A nanobody against a bacterial toxin

The starting design is a 126-residue nanobody that meets its target, a bacterial toxin or possibly one domain of it, through all three CDR loops and a little of its framework.

Target sequence: MDYYKWNKEKNERLKTERGISFEQLTMHVERGDLLDIVTHSNQSKYPNQQVLVVEINNYVYLVPFIENENGKFLKTIIPSRKATRNYLGGKNGKNDTR

Starting nanobody: QVQLVESGGGLVQAGGSLRLSCAASGRIDDDWAIGWFRQAQGKEREFVATISWFDDDTYYTNSVKGRFTISRDDATNTVYLQMNSLKPEDTAIYYCAAILLYKNDYSVDYSKYQYWGQGTQVTVSS

The predicted pose of the binder on its target:
Amino acid sequence: MDYYKWNKEKNERLKTERGISFEQLTMHVERGDLLDIVTHSNQSKYPNQQVLVVEINNYVYLVPFIENENGKFLKTIIPSRKATRNYLGGKNGKNDTR
Amino acid sequence: QVQLVESGGGLVQAGGSLRLSCAASGRIDDDWAIGWFRQAQGKEREFVATISWFDDDTYYTNSVKGRFTISRDDATNTVYLQMNSLKPEDTAIYYCAAILLYKNDYSVDYSKYQYWGQGTQVTVSS
Repeated sequence: MDYYKWNKEKNERLKTERGISFEQLTMHVERGDLLDIVTHSNQSKYPNQQVLVVEINNYVYLVPFIENENGKFLKTIIPSRKATRNYLGGKNGKNDTR
Repeated sequence: QVQLVESGGGLVQAGGSLRLSCAASGRIDDDWAIGWFRQAQGKEREFVATISWFDDDTYYTNSVKGRFTISRDDATNTVYLQMNSLKPEDTAIYYCAAILLYKNDYSVDYSKYQYWGQGTQVTVSS
């Protein structure tokens, strides 16, 4: 059984500033919208962090977390244009470079 | 809560290069982007470039593509804007700014950015 935990103040900020919450995110995971679990891209700064890759309404969100014996502590919810392109097949197909 | 300090501005001849730095202090998390805006005399601030803190995804306004490169150094919490092939129309005060990422894209709307630096003057002479 997976236990999800998070900082309550961060969750309220996500609700207010982006209209998304850890409750909504975890509901999508339970619903089968978890596309992948990957290693945090910055292992030198965030060793032992992993990332949930979650689809919500045709968009991909990245959720860095730390896992221990008591479950997964979710750090934040990151909307990702790059991950949406990579996991959902790209919405326009054009070169999306700098 | 977040402080941004620009440096590296100055006077340069057309065709030259400058590198701007934006040192970030305070609480910058993976869900932020840092961008550059510029404001020429008598104009509104206009979007130049952004970089996502988490995955280094970048976005540029069309007039600087191929000439400017945004990058960052996570060890020093610093964002850079490398400006090559400078033109007189690039003359402006350059501001670094931080925004919490929203769904779909980074905002090009300066009114959405939450933290701003003081600005650094870039002057490109002909």

Residues are numbered sequentially along each chain, not by an antibody scheme. All structures and changes in binding described here are predictions, and none has been measured.

In CDR1, D31 forms salt bridges with target K10 and R18. In CDR2, F54 lies on a largely nonpolar patch formed by target H40, V51, L62, P64 and I78, while D57 pairs with target R81. CDR3 reaches target E17, R18, Y59, P79 and R81, and framework D74 meets target N42 and K45. Each round applies edits to the working design, the best nanobody so far, and is judged against it.

Round 1 makes Y102Q + N104D in CDR3, where Y102 only grazes target E17 and P79, and N104 has a backbone hydrogen bond to target Y59. The modelled interaction gets stronger, and both edits enter the working design. Q102 hydrogen-bonds to the backbone of target E17, D104 has no steady contact, and D57 gains a salt bridge to target R85. Glutamine may use its position better than the loosely placed ring, and added negative charge may suit this basic surface.

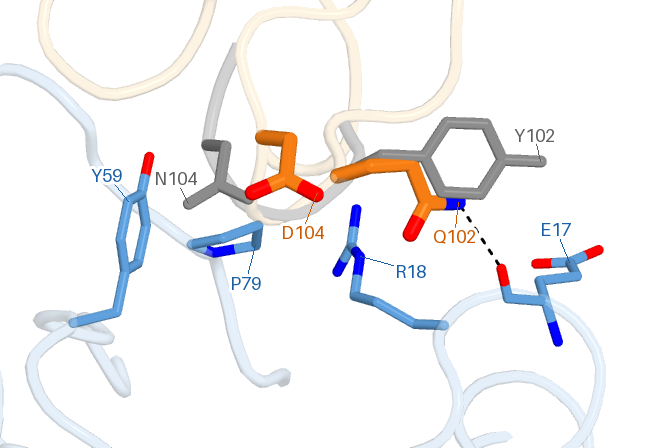
Y102Q + N104D near target E17, R18, Y59 and P79, with old side chains gray, new ones orange and target residues blue. These views use one predicted model apiece and draw its polar contacts as dashes; the discussion ignores those that don't recur across predictions.

Round 2 tries F54Y + Q102Y, altering the ring on the nonpolar patch and the glutamine bonded to target E17. The pair comes out behind in the prediction and is dropped. Y54 gains hydrogen bonds with target S41 but leaves target P64, while Y102 keeps the E17 bond and adds packing. The extra contacts do not explain the loss, though a hydroxyl may be awkward to accommodate on the patch.

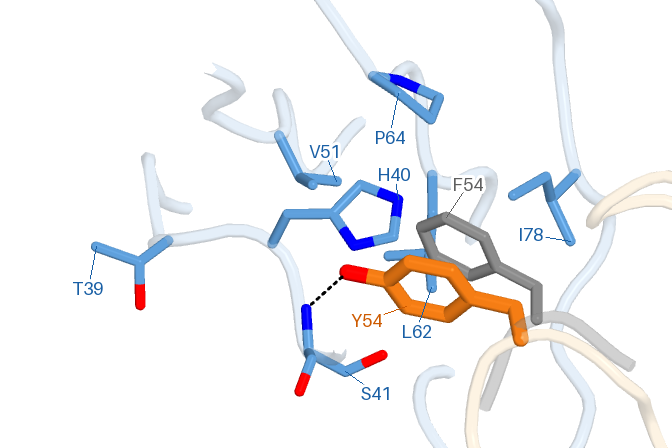
F54Y beside target H40, S41, V51, L62, P64 and I78.

In round 3 the edits are D31G + L101F. Besides its two salt bridges, D31 hydrogen-bonds to target T76; L101 rests on target P79 and has a backbone bond to target R18. The modelled interaction gets much weaker. G31 retains only a backbone bond to target R18, and F101 keeps its packing but loses its bond. Removing a carboxylate from two positive partners is a likely cost, though F101 may contribute.

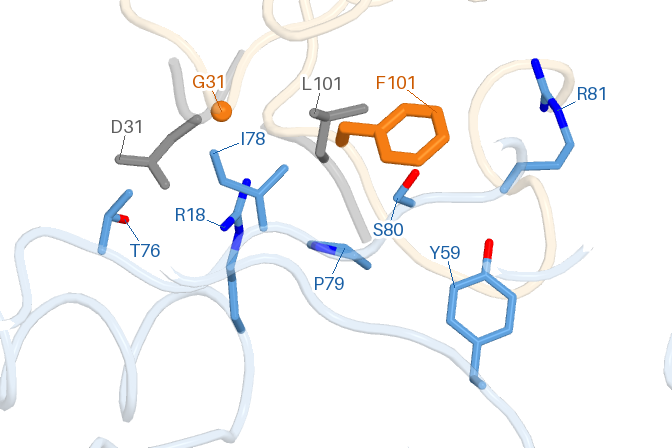
D31G + L101F near target R18, T76, I78 and P79.

Round 4 combines F54Y + D57I, changing the ring on the patch and the aspartate paired with target R81 and R85. This is predicted to be deleterious. I57 still lies against target K82 but cannot form salt bridges, and Y54 again trades target P64 for S41. The nanobody shifts, and D55 loses its hydrogen bonds to target S80 and K82, suggesting that CDR2 is less securely held.

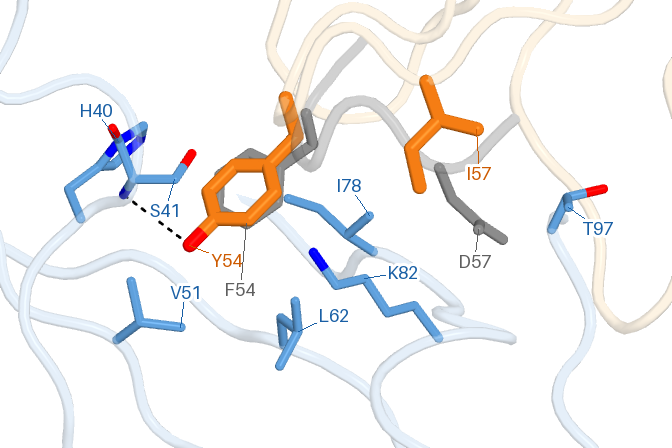
F54Y + D57I with target H40, S41, L62, I78 and K82.

Round 5 introduces D31E + D57Y + K103V. The two aspartates bridge to target K10 and R18 and to target R81 and R85, respectively, and K103 leans on target Y59. The variant falls behind in the prediction. E31 preserves its bridges but comes near the like charge of target E17. Y57 exchanges its bridges for packing and a hydrogen bond to target R85, and V103 adds contact with target Y61. The poorer charge pairing plausibly outweighs the added packing.

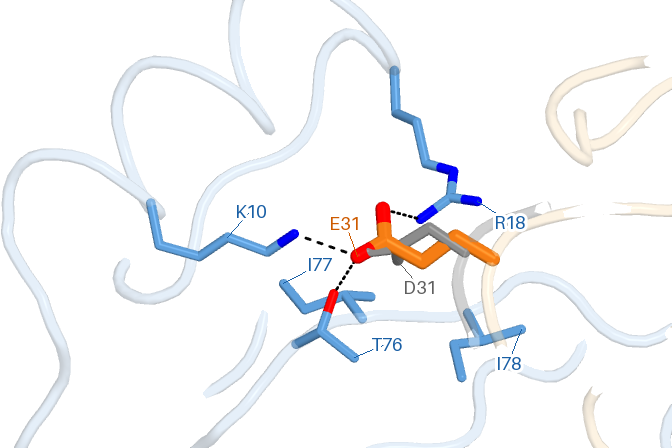
D31E beside target K10, R18, T76 and I78.

Round 6 makes W53L + F54L in CDR2. W53 has no steady contact with the target, whereas F54 covers the nonpolar patch. The pair comes out ahead in the prediction and joins the working design. L53 also has no steady contact; L54 keeps target H40, L62, P64 and I78 and adds a backbone bond to target S41. Elsewhere L101 gains target I78 and D74 loses target K45. Smaller side chains may let the loop settle better, but neither edit can be credited alone.

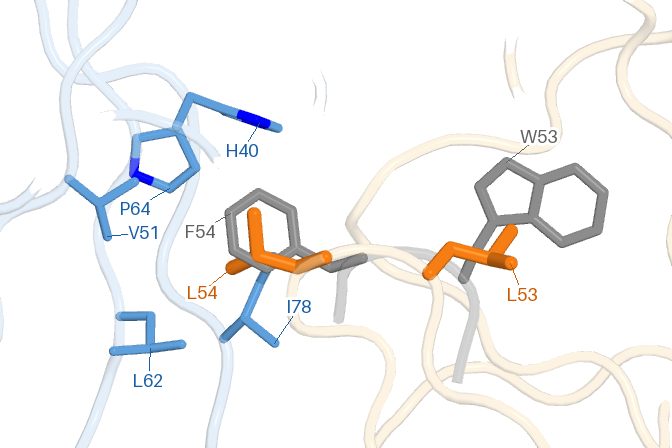
W53L + F54L at target H40, V51, L62, P64 and I78.

Round 7 tests Q102D + D104L + S107R. Q102 bonds to the backbone of target E17, D104 only brushes target Y59, and S107 has no steady contact. The edits are predicted to be strongly deleterious, and no reliable binding pose emerges. There are thus no new contacts to interpret, although an aspartate near target E17 and an arginine near a basic surface could both be repelled.

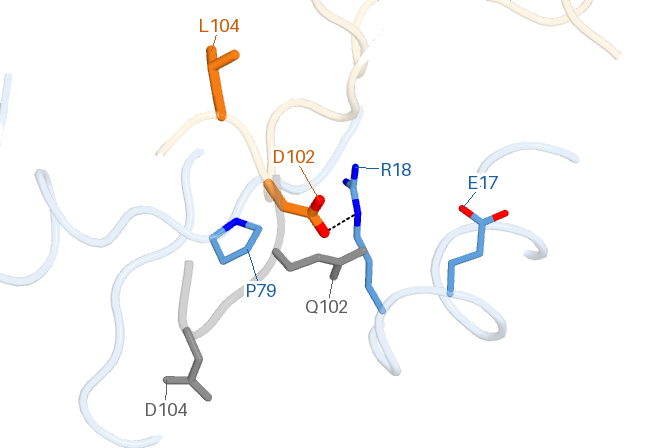
Q102D + D104L with target E17, R18 and P79.

Round 8 brings D31N + L54W + D105G, replacing the partner of target K10 and R18, the leucine on the patch, and an aspartate paired with target R81. The design comes out far behind in the prediction. N31 keeps hydrogen bonds to target R18 and T76, but the salt bridges at both 31 and 105 vanish. W54 covers the same residues as leucine without the bond to target S41. Lost charge pairing is a likely cause, perhaps compounded by the bulky ring.

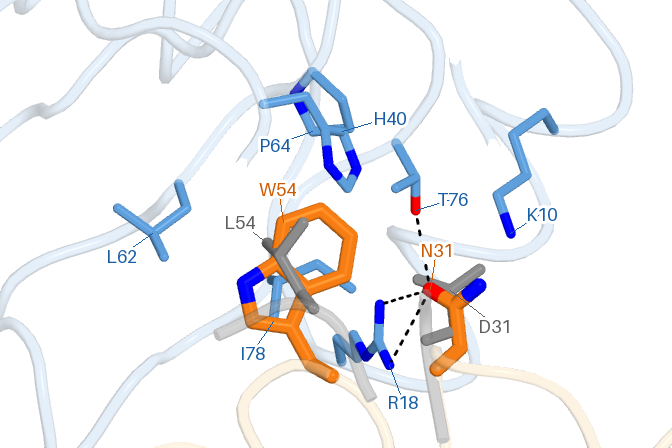
D31N + L54W near target K10, R18, H40, L62, T76 and I78.

In round 9, L100P + Q102Y changes two residues that meet target E17, one by packing and one by a hydrogen bond. The modelled interaction weakens sharply. P100 hardly reaches target R18, Y102 rests on that arginine, and neither holds target E17. Proline restricts the backbone and may bend this part of CDR3 out of place.

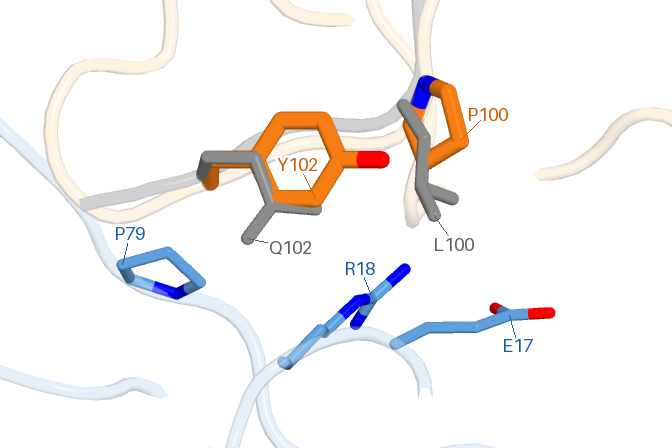
L100P + Q102Y beside target E17, R18 and P79.

Round 10 applies L54F + T58I to the leucine on the patch and a threonine that skims target R81. The prediction puts this variant behind. F54 packs against the same residues but lacks the backbone bond to target S41, and D55 loses target L62; I58 remains marginal. The ring may slightly displace the loop, though an effect of isoleucine cannot be excluded.

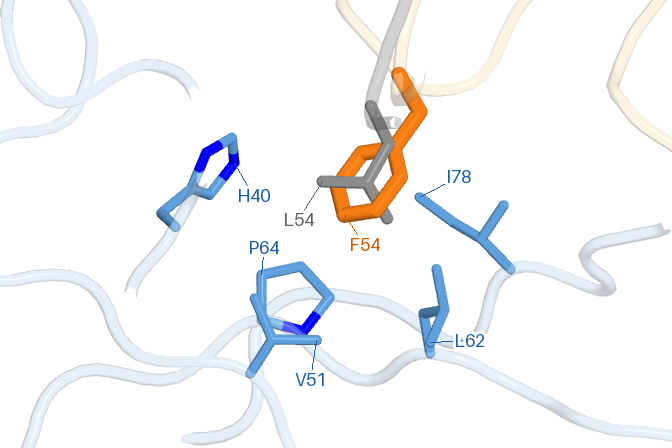
L54F against target H40, V51, L62, P64 and I78.

Round 11 makes S52A + S107G + Q114S, at one CDR2 and two CDR3 positions with no steady target contact. The combination is predicted to be beneficial, and all three edits pass into the working design. The new residues make no steady contact either, so the interface offers no direct explanation. An effect on loop shape or flexibility is possible.

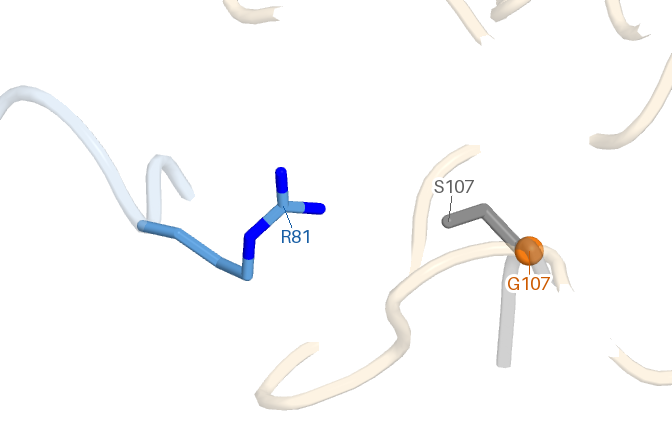
S107G shown with target R81.

Round 12 pairs D31V + K103M. D31 engages target K10, R18 and T76, and K103 lies against target Y59. The variant comes out well behind in the prediction, by a large margin and without a dependable pose. Valine can form neither salt bridges nor side-chain hydrogen bonds, so the result fits an anchoring role for D31, although M103 is not tested separately.

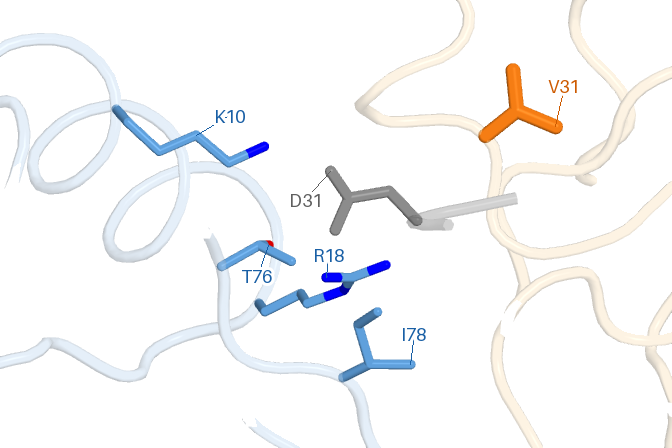
D31V, laid onto the earlier design's pose, with target K10, R18, T76 and I78.

Round 13 tries D55N + D104V. D55 packs against target L62 and K82 and hydrogen-bonds to target S80 and K82, while D104 now has a backbone bond to target Y59. The modelled interaction becomes far weaker. N55 keeps only target L62, V104 has no steady contact, and the neighbors slip too: D57 loses target R85 and K103 loses target Y59. Despite its similar shape, asparagine may be a poorer hydrogen-bond acceptor here than charged aspartate, and valine may disturb CDR3.

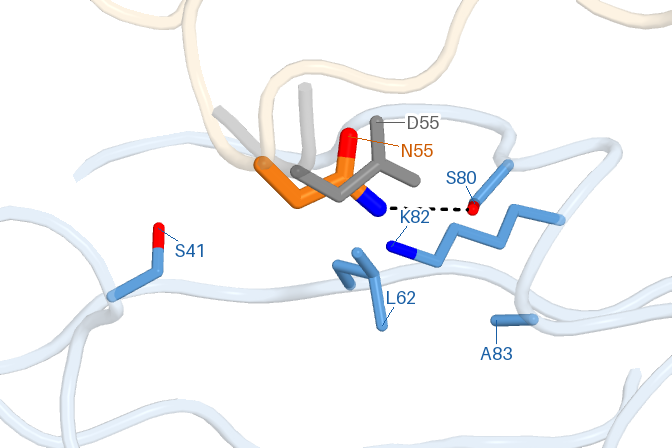
D55N among target S41, L62, S80, K82 and A83.

Round 14 makes L54F + D104G, at residues whose backbones bond to target S41 and Y59, respectively. The result is predicted to be deleterious. G104 keeps its bond, while F54 adds target V51 but gives up target S41, and framework R72 comes near the like charge of target K45. Glycine may loosen CDR3 or remove a useful negative charge, but its effect cannot be separated from that of the ring.

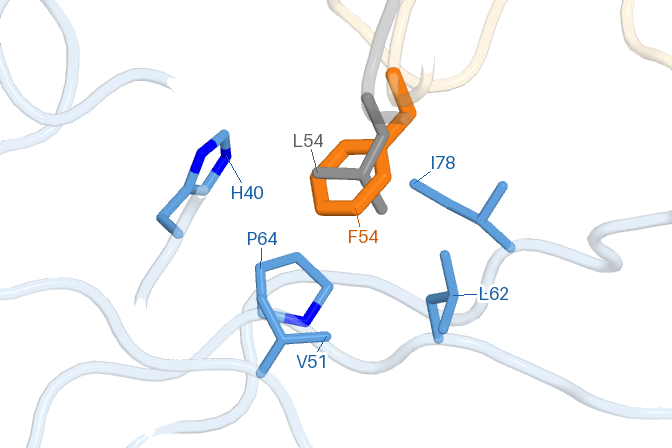
L54F with target H40, V51, L62, P64 and I78.

In round 15 the edits are D57N + Y106F. D57 bridges to target R81 and R85, and Y106 lies against target R81. The modelled interaction gets weaker. F106 preserves that packing, whereas N57 retains only its contact with target K82. Because asparagine keeps the size of aspartate, the missing charge is the likeliest reason, in keeping with the isoleucine and tyrosine variants.

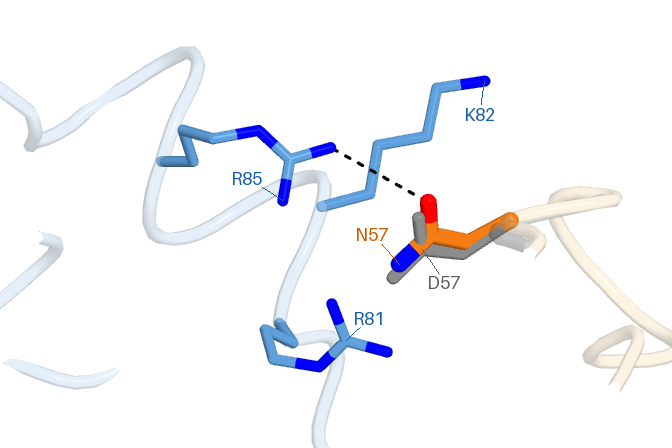
D57N beside target R81, K82 and R85.

Round 16 combines L54F + D57Y + D105Q. L54 sits on the patch, D57 pairs with target R81 and R85, and D105 now holds target R81 through a backbone bond. The prediction places the variant far behind. The nanobody shifts, F54 loses the bond to target S41, and Q105 makes no steady contact. Y57 packs along target R81, K82 and R85, but this probably cannot replace two negative charges beside that basic stretch.

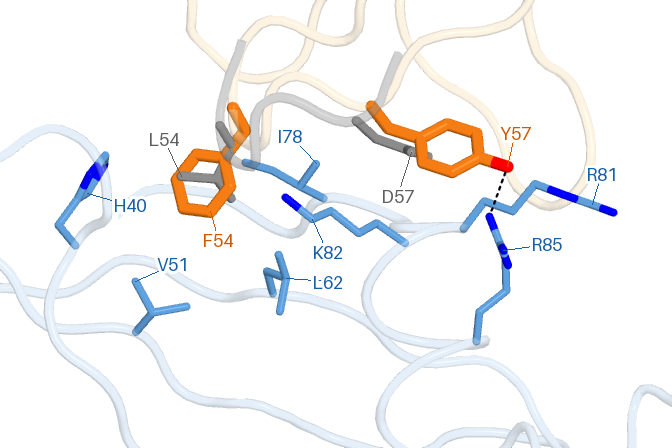
L54F + D57Y with target H40, L62, I78, R81, K82 and R85.

Round 17 tests L54F + L100Y, changing the leucine on the patch and the leucine lying against target E17 and R18. The pair is predicted to be about neutral, and the working design stays as it is. Y100 keeps both contacts, and F54 again gains target V51 at the expense of S41. Either both rings are tolerated or their effects offset each other.

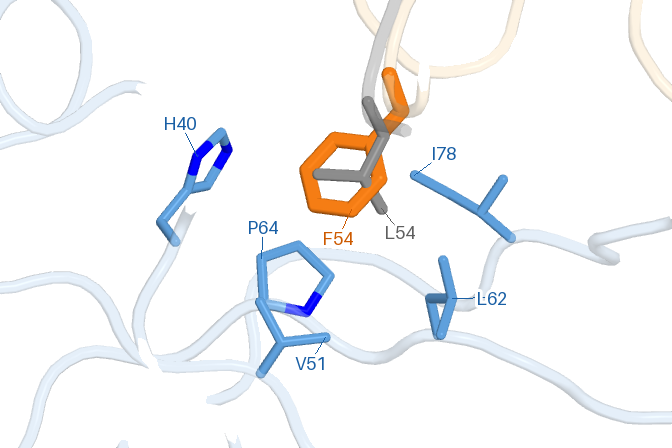
L54F on target H40, V51, L62, P64 and I78.

The best design overall is that of round 11, carrying S52A + W53L + F54L + Y102Q + N104D + S107G + Q114S. It comes out far ahead of the start in the prediction, with a confidently modelled interface.

Final nanobody: QVQLVESGGGLVQAGGSLRLSCAASGRIDDDWAIGWFRQAQGKEREFVATIALLDDDTYYTNSVKGRFTISRDDATNTVYLQMNSLKPEDTAIYYCAAILLQKDDYGVDYSKYSYWGQGTQVTVSS

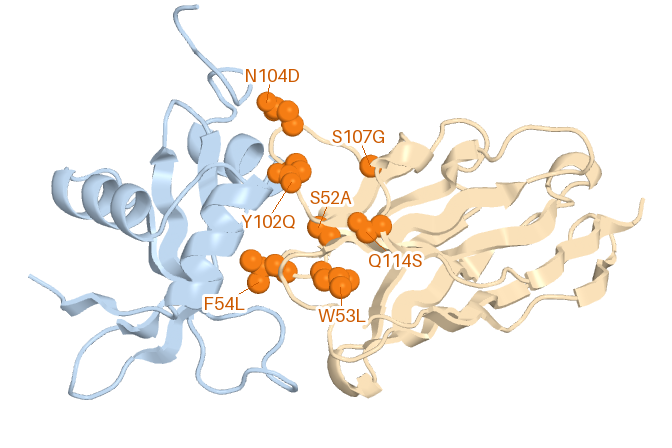
The final complex, with the target pale blue, the nanobody pale orange and side chains that differ from the start as orange spheres.

For this target, the predictions favor aspartates on either side of a compact hydrophobic contact. Binder D31 pairs with target K10 and R18, D57 pairs with target R81 and R85, and D55 bonds to target S80 and K82. Between them, leucine at binder position 54 suits target H40, L62, P64 and I78; phenylalanine can be tolerated, but no variant installing a ring there comes out ahead. In CDR3 they favor a side chain at 100 that packs on target E17 and R18, leucine at 101 against target I78, and glutamine at 102 for the backbone of target E17. Binder K103, D104, D105 and Y106 complete the interface along target Y59 and R81.

Since the edits come in groups, these preferences are inferences. The predictions argue against neutralizing the interface aspartates, even in exchange for more packing, and against proline at 100 or added negative charge near target E17. They also suggest that smaller residues just outside the contact surface are worth exploring.